# Shaping a minibinder for 2-hydroxychromene-2-carboxylate isomerase

A tyrosine on a helix near the target's N terminus is the landmark of this site, offering both an aromatic ring to lean on and a hydroxyl for hydrogen bonding. It belongs to 2-hydroxychromene-2-carboxylate isomerase from Pseudomonadota, which a 70-residue minibinder engages mainly through two helices and a strand.

Target sequence: MIEFFFDCASPWTYLAFHNLQPLAAELNEPVHWRPVLVGGIFNAVNPSVYAMRDNPVPIKWAYMLKDLQDWAREEDISQDEVLLKLCSQVGVDADAFLAGIAQPAIKAQLKANTEEVVARGGFGSPTLFFGDDMYFGNDRLPLLRAAILRRYAAAS

Starting binder sequence: SSIAEMILAEKRNLLMIAVGNNAIEKGIDPGEMLDKLFLEYVKDQMSFQVEIEESEVDGKLRVKLIPKPQ

Here is the predicted structure of the unmutated complex.
Amino acid sequence: MIEFFFDCASPWTYLAFHNLQPLAAELNEPVHWRPVLVGGIFNAVNPSVYAMRDNPVPIKWAYMLKDLQDWAREEDISQDEVLLKLCSQVGVDADAFLAGIAQPAIKAQLKANTEEVVARGGFGSPTLFFGDDMYFGNDRLPLLRAAILRRYAAAS
Amino acid sequence: SSIAEMILAEKRNLLMIAVGNNAIEKGIDPGEMLDKLFLEYVKDQMSFQVEIEESEVDGKLRVKLIPKPQ
Repeated sequence: MIEFFFDCASPWTYLAFHNLQPLAAELNEPVHWRPVLVGGIFNAVNPSVYAMRDNPVPIKWAYMLKDLQDWAREEDISQDEVLLKLCSQVGVDADAFLAGIAQPAIKAQLKANTEEVVARGGFGSPTLFFGDDMYFGNDRLPLLRAAILRRYAAAS
Repeated sequence: SSIAEMILAEKRNLLMIAVGNNAIEKGIDPGEMLDKLFLEYVKDQMSFQVEIEESEVDGKLRVKLIPKPQ
């Protein structure tokens, strides 16, 4: 079993995603695709507490927080429209899957994947595991291949 | 723009989970559908265009990222 922890935000992560598939098929190794949120990884390994350095007036600070929440709400609606279009382009049922991503179980899975990769020593996307062996990035796929072949040779 | 990037990043990853889970429930390899979806994310968000070429040595498909012309 190869585990592939990844965030869709990086085109370089897509290279690893795409290049892993023929490698795994050749070696007859199943892949477990495990989406993560890179921002969550970064916060976990380098937690930071944001504080206003300019000491804003309390009333202005309350308005700034409301303003950010209002903009995030409007952006959330706009991003659903983008995902709807993408789903149509690849032939998935957009309404069913957009309703699915709002479900607590799906959100919990993203959080759990992110927490697991951090607990196992991950620091970014993509992070691959073969057993306890960790590999970071597309450039490490030849090393992953060699490790799988060694494991098979030792088992024979 | 950072708020927009955060919202889109989370929603895209949640969609990958939902699509992958659905494929598994149907007994289908999720890798192919997730690859198609991930490629569309790359095309839509990036200043790159994606080129797919077939290797003459082993016949396998390879992916290149090429900066988009303006």

All structures and binding changes here are computed predictions, unconfirmed by measurement. Each variant is made from the best design so far, called the template, and judged against it. Mutations are always in the binder.

## 1. Leucine 34 to phenylalanine

Summary for leucine 34 to phenylalanine: a large predicted setback. In the binder's second helix, Leu34 rests against the target's Phe17 and Trp33. Phenylalanine keeps both partners, but other contacts go, including the hydrogen bond from the backbone of binder Gly31 to target Gln21. The ring may be too bulky for the space and displace its neighbours. Leucine stays.

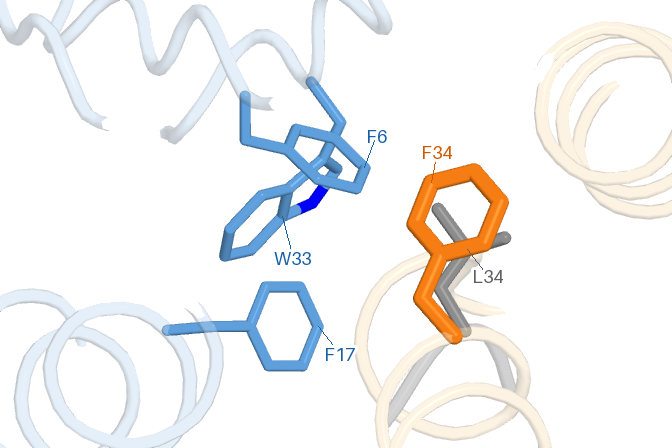
Leucine 34 to phenylalanine, with the old side chain in gray, the new one in orange, and target Phe6, Phe17 and Trp33 in blue. Dashes in these pictures mark polar contacts in a single prediction; the description keeps to bonds found in a majority of the models.

## 2. Glutamate 32 to lysine

The predicted effect of glutamate 32 to lysine on binding, judged against the template, is neutral. Either side chain only grazes target Gln21 from the second helix, which probably explains why reversing the charge matters so little. The template is unchanged.

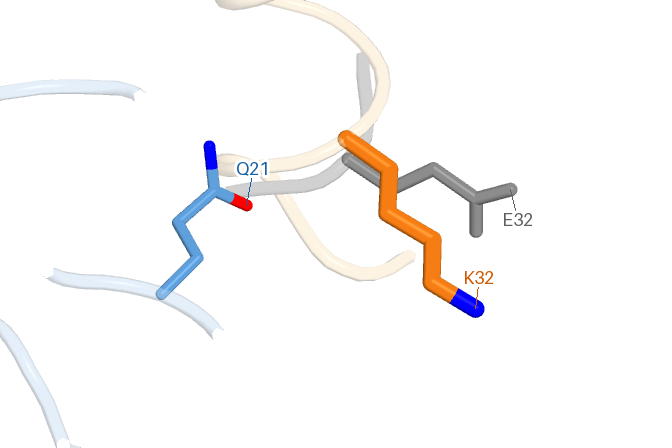
Glutamate 32 to lysine, beside target Gln21.

## 3. Phenylalanine 38 to tyrosine, phenylalanine 48 to aspartate

Here phenylalanine 38 to tyrosine and phenylalanine 48 to aspartate are examined together. Predicted binding is enhanced. In the second helix, Tyr38 retains the old ring's contacts with target Phe6, Cys8, Thr13, Phe17 and the landmark Tyr14, and adds hydrogen bonds to the target backbone at Ser10 and Tyr14. Salt bridges also appear from binder Arg12 to target Asp7 and from binder Asp44 to target Lys85.

Loop position 48 has no lasting contact before or after. Tyrosine, which adds polar bonding without giving up packing, is therefore the likelier cause, though the pair cannot be separated. Both mutations enter the template.

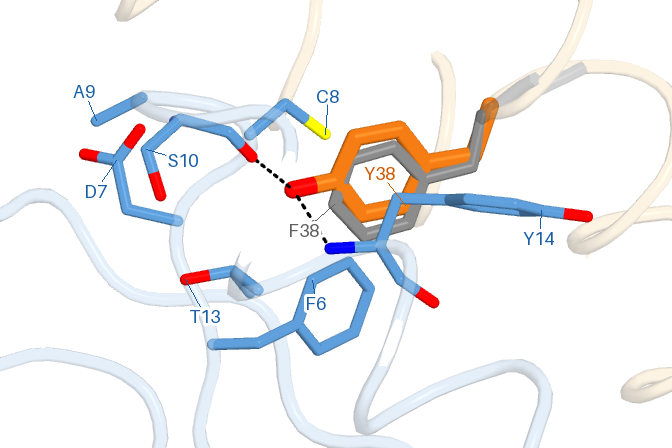
Phenylalanine 38 to tyrosine, among target Phe6, Cys8, Ser10, Thr13 and Tyr14.

## 4. Alanine 4 to valine

Summary for alanine 4 to valine: a neutral change in the prediction. Near the start of the first helix, both residues touch target Glu75, so the extra methyl groups find no new partner. Alanine is retained.

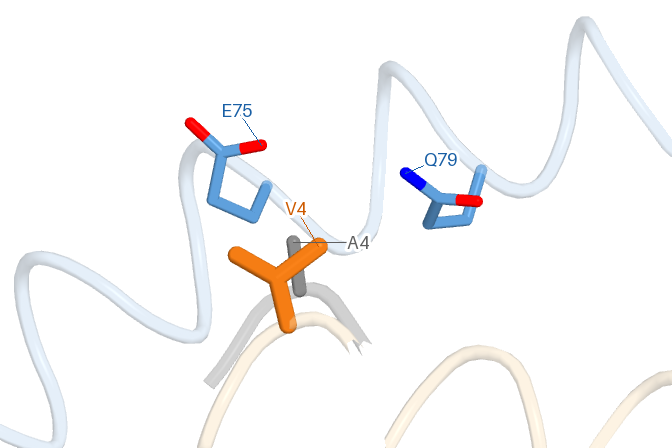
Alanine 4 to valine, near target Glu75 and Gln79.

## 5. Glycine 20 to glutamine, glycine 31 to aspartate

The computed effect of glycine 20 to glutamine with glycine 31 to aspartate is neutral. Gln20 reaches from the first helix to target Trp33 and hydrogen-bonds to its backbone, where glycine had no steady partner. In the second helix, Asp31 also touches and bonds to that tryptophan, but the glycine's backbone bond to target Gln21 goes, as does the salt bridge from binder Arg12 to target Asp7. Gains and losses may cancel, and neither mutation is kept.

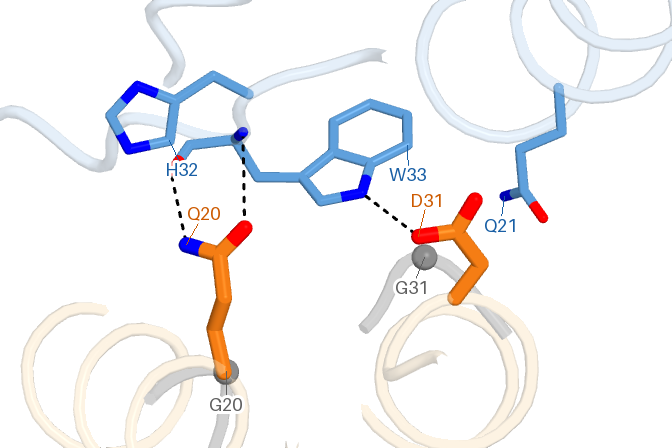
Glycine 20 to glutamine and glycine 31 to aspartate, with target Gln21, His32 and Trp33.

## 6. Lysine 11 to isoleucine, leucine 15 to isoleucine

Here lysine 11 to isoleucine is paired with leucine 15 to isoleucine, both in the first helix. Predicted binding is greatly diminished. Lys11 forms salt bridges with target Asp76 and Asp80, whereas the uncharged Ile11 merely touches target Gln79. Ile15 keeps the target's Leu83 and Phe97 but loses its Cys87 and Ile101. Lost charge pairing, poorer hydrophobic fit or both could be responsible. The template stands.

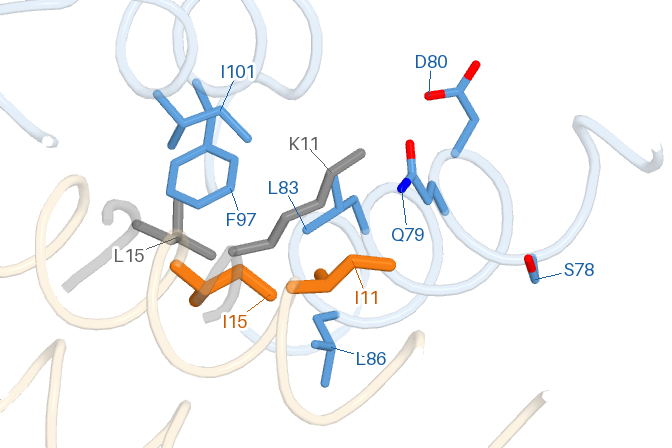
Lysine 11 and leucine 15 each changed to isoleucine, with target Gln79, Asp80, Leu83, Phe97 and Ile101.

## 7. Isoleucine 7 to proline, leucine 39 to aspartate

Summary for isoleucine 7 to proline with leucine 39 to aspartate: a large computed setback. Ile7 lies against target Ala72, Asp76 and Gln79. Proline loses these contacts, and binder Ile3 and Ala4 lose contacts too. Lacking a backbone amide hydrogen, proline may disrupt the start of the first helix.

In the second helix, Asp39 trades leucine's packing against target Tyr14 for a hydrogen bond, which may not repay the cost of drawing a charge out of water. Neither mutation is carried forward.

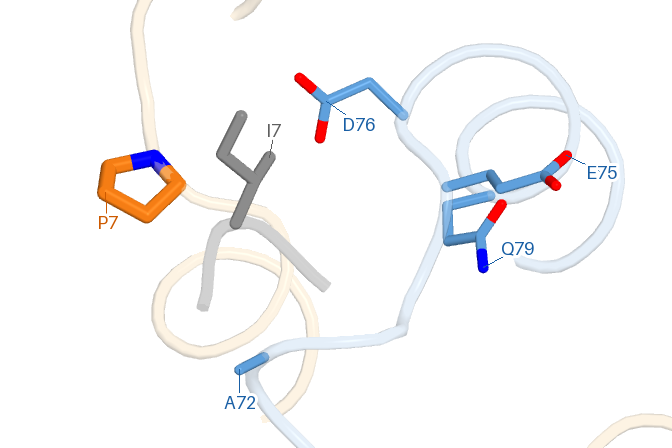
Isoleucine 7 to proline, facing target Ala72, Glu75, Asp76 and Gln79.

## 8. Alanine 4 to phenylalanine

The effect of alanine 4 to phenylalanine on modelled binding is neutral. The ring reaches target Leu68 and Trp71 in place of Glu75, while binder Lys11 slips off target Leu83. Taken with the valine result, this suggests that position 4 accepts larger side chains without rewarding them. Alanine stays.

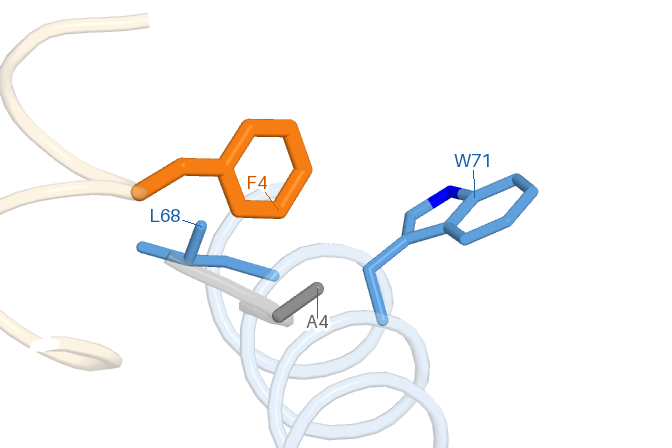
Alanine 4 to phenylalanine near target Leu68 and Trp71, with the old binder laid onto the new pose.

## 9. Leucine 8 to glutamate

Here leucine 8 to glutamate is examined. Predicted binding is essentially unaffected. Leucine touches target Gln79 and Leu83 from the first helix, and glutamate keeps only Gln79. The lost hydrophobic contact seems to contribute little, and the template remains as it is.

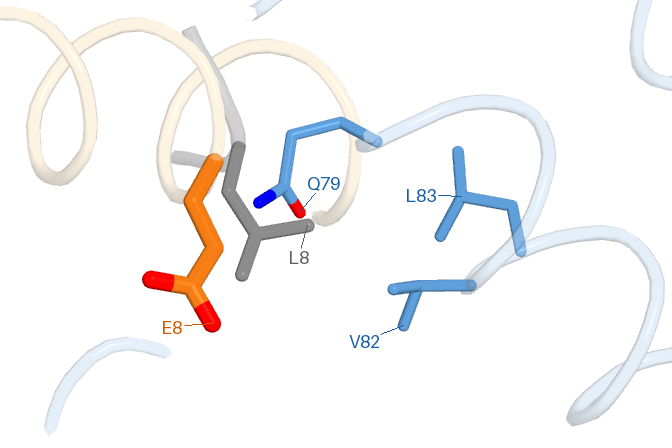
Leucine 8 to glutamate, beside target Gln79, Val82 and Leu83.

## 10. Aspartate 35 to asparagine, lysine 36 to methionine

Summary for aspartate 35 to asparagine with lysine 36 to methionine: a predicted setback. From the second helix, Asp35 hydrogen-bonds to target Tyr14, His18 and Gln21. Asparagine replaces an accepting oxygen with a donating amide group and loses the Gln21 bond. Next door, methionine only brushes target Val90, against which lysine rested. The thinner hydrogen-bond network is a plausible cause, but either mutation could contribute, and both are dropped.

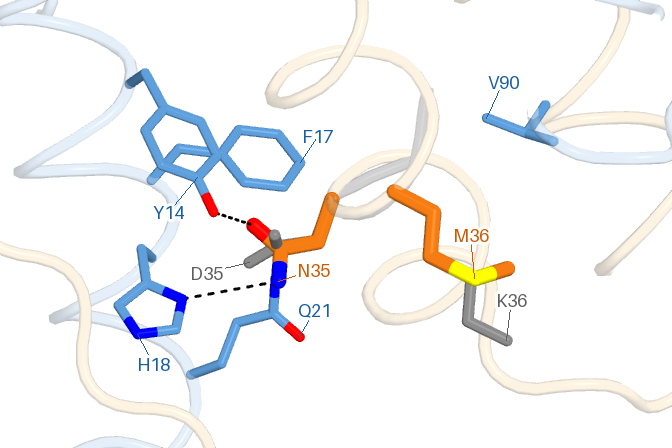
Aspartate 35 to asparagine and lysine 36 to methionine, with target Tyr14, Phe17, His18, Gln21 and Val90.

## 11. Asparagine 13 to leucine

The predicted effect of asparagine 13 to leucine, judged against the template, is an improvement. In the first helix, Asn13 hydrogen-bonds to target Asp7 and to the target backbone at Cys8 and Val36. Leucine gives up these bonds and nestles among the target's Asp7, Cys8, Pro35, Leu37 and Leu110. Binder Arg12 also loses its salt bridge to target Asp7.

The pocket is largely nonpolar, so filling it with hydrocarbon is probably worth more than hydrogen bonds that asparagine could also make with water. Leu13 joins Tyr38 and Asp48 in the template.

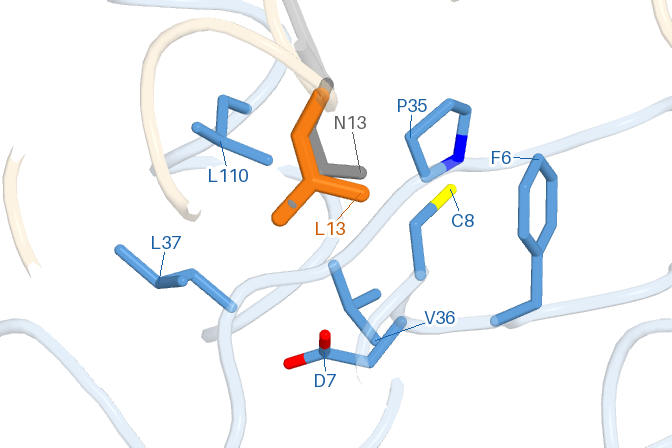
Asparagine 13 to leucine, among target Asp7, Cys8, Pro35, Val36, Leu37 and Leu110.

## 12. Leucine 34 to isoleucine, valine 63 to methionine

Here leucine 34 to isoleucine is examined with valine 63 to methionine. Modelled binding is sharply diminished. Isoleucine branches closer to the backbone than leucine, and it keeps target Phe17 but loses target Trp33. On the second strand, Met63 still touches target Tyr14 and His18, but the backbone hydrogen bond to that histidine disappears. Together with the phenylalanine variant, this suggests that position 34 is particular about shape, although methionine may share the blame. Neither is kept.

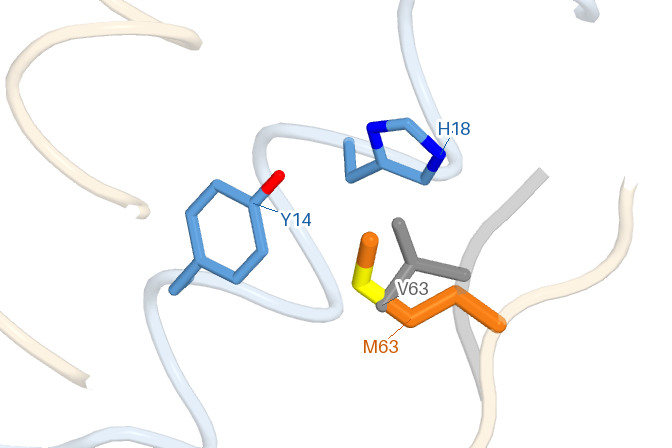
Valine 63 to methionine, beside target Tyr14 and His18.

## 13. Leucine 13 to phenylalanine, proline 67 to phenylalanine

Summary for leucine 13 to phenylalanine with proline 67 to phenylalanine: a large predicted setback. In the template, Leu13 fills its pocket and Pro67, on the second strand, meets target Trp12. The variant cannot be placed reliably on the target, so there are no new contacts to explain the result. Overfilling of the pocket is only a guess. The template stands.

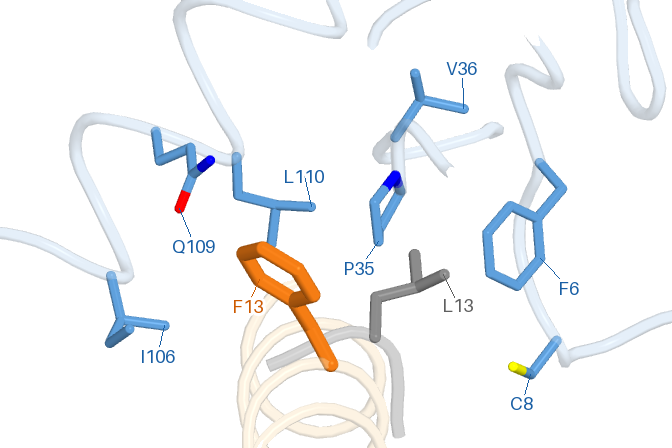
Leucine 13 to phenylalanine, with target Phe6, Cys8, Pro35, Ile106 and Leu110.

## 14. Glutamate 32 to asparagine, glutamate 40 to isoleucine

The computed effect of glutamate 32 to asparagine with glutamate 40 to isoleucine is neutral. Position 32 still only skims target Gln21. Farther along the second helix, Ile40 keeps glutamate's contact with target Val90 and adds the target's Leu86 and Gln89. Losses elsewhere, such as that between binder Val19 and target Val92, may offset this. Both glutamates remain.

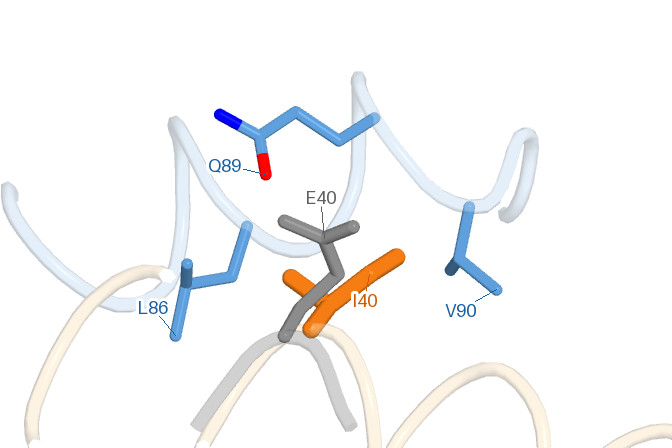
Glutamate 40 to isoleucine, facing target Leu86, Gln89 and Val90.

## 15. Glutamate 40 to aspartate

Here glutamate 40 to aspartate is examined. Predicted binding is diminished. Aspartate has the same charge but is shorter by a methylene group, and it hardly reaches target Val90. Binder Met33 also loses target Val92. Since isoleucine is tolerated in the previous variant, nonpolar reach appears to matter more here than charge. Glutamate stays.

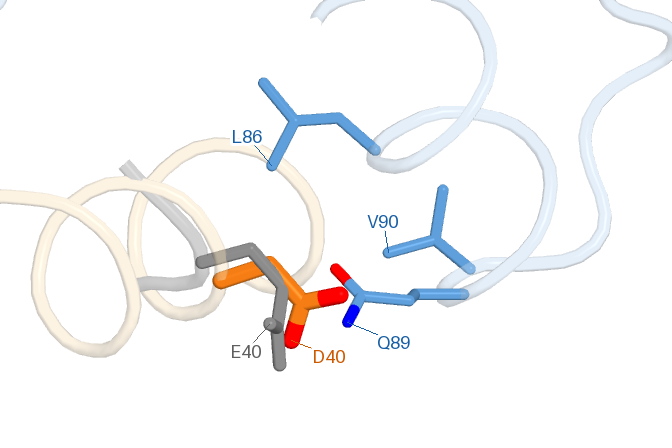
Glutamate 40 to aspartate, facing target Leu86, Gln89 and Val90.

## 16. Aspartate 44 to glutamate, methionine 46 to phenylalanine

Summary for aspartate 44 to glutamate with methionine 46 to phenylalanine: a neutral change in predicted binding. At the end of the second helix, Glu44 loses aspartate's contact with target Leu86. In the following loop, Phe46 covers target Ala9, Ser10 and Pro11 just as methionine does. Both positions seem forgiving, unless opposing effects cancel. Neither mutation is adopted.

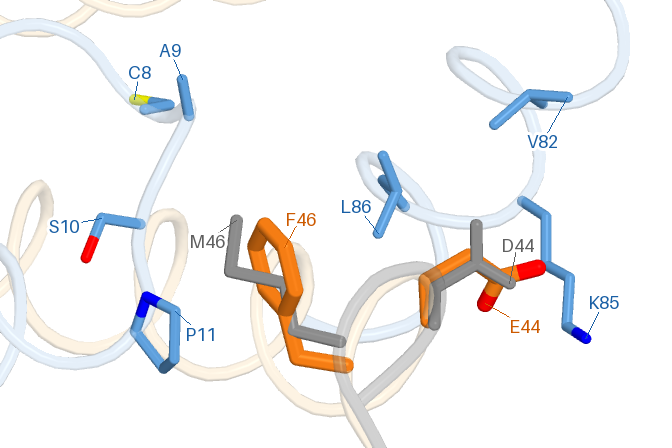
Aspartate 44 to glutamate and methionine 46 to phenylalanine, with target Ala9, Ser10, Pro11, Lys85 and Leu86.

## 17. Isoleucine 7 to valine, proline 30 to threonine

The effect of isoleucine 7 to valine with proline 30 to threonine is a reduction in predicted binding. The shorter valine keeps target Ala72, Asp76 and Gln79 but loses target Glu75. Thr30 settles against target Trp33, which proline scarcely reaches, yet it removes a residue well suited to the start of the second helix. Reduced packing at position 7 would also fit variant 7, but neither variant isolates that position. The template is unchanged.

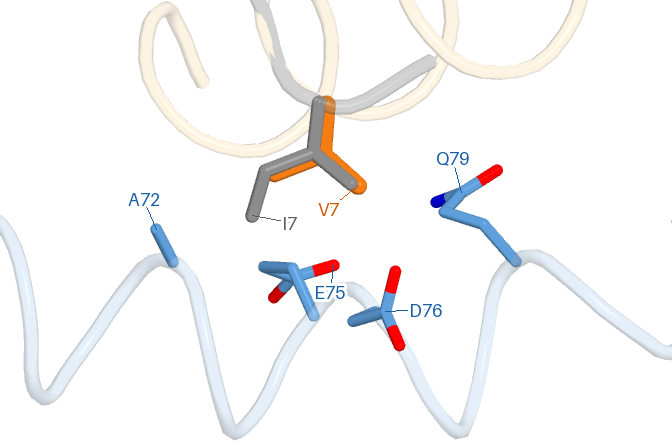
Isoleucine 7 to valine, facing target Ala72, Glu75, Asp76 and Gln79.

## The resulting design

The best design is variant 11, which carries asparagine 13 to leucine, phenylalanine 38 to tyrosine and phenylalanine 48 to aspartate. It is predicted to bind far better than the starting design, and its interface is modelled with confidence.

Final binder sequence: SSIAEMILAEKRLLLMIAVGNNAIEKGIDPGEMLDKLYLEYVKDQMSDQVEIEESEVDGKLRVKLIPKPQ

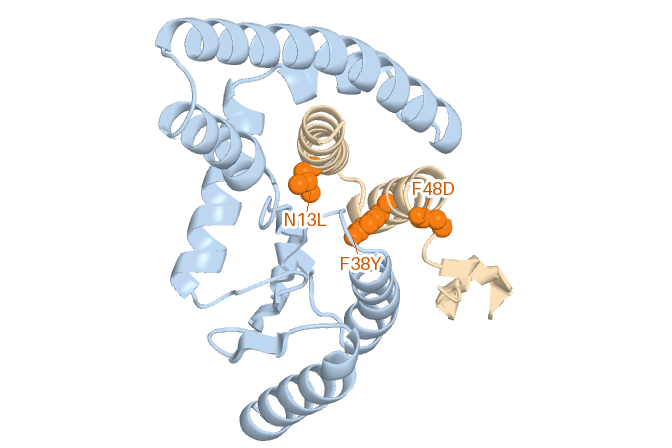
The whole final complex, with the target in pale blue, the binder in pale orange and the side chains that differ from the start as orange spheres.

## What this target wants from a binder

On the binder's first helix, the predictions favor leucine over asparagine at position 13, in the pocket formed by target Pro35, Leu37 and Leu110. Paired mutations also suggest keeping Ile7 and Leu15 for packing, and Lys11 for its positive charge opposite target Asp76 and Asp80.

On the second helix, they favor leucine at 34 against target Phe17 and Trp33, and a side chain at 40 that reaches target Val90. With less certainty, because the evidence comes from pairs, they favor tyrosine at 38 for aromatic packing plus bonds to the target backbone, and aspartate at 35 for its bonds to target Tyr14, His18 and Gln21. Binder Val63 adds a backbone bond to that histidine that also looks worth preserving.

The predictions argue most directly against phenylalanine at 34 and aspartate at 40, and more tentatively against proline at 7, phenylalanine at 13 and isoleucine at 34. Binder positions 4, 8 and 32 tolerate the substitutions tried but gain nothing from them. Overall, the predictions favor nonpolar side chains that match the shape of their pockets, and polar groups that add bonds without sacrificing packing.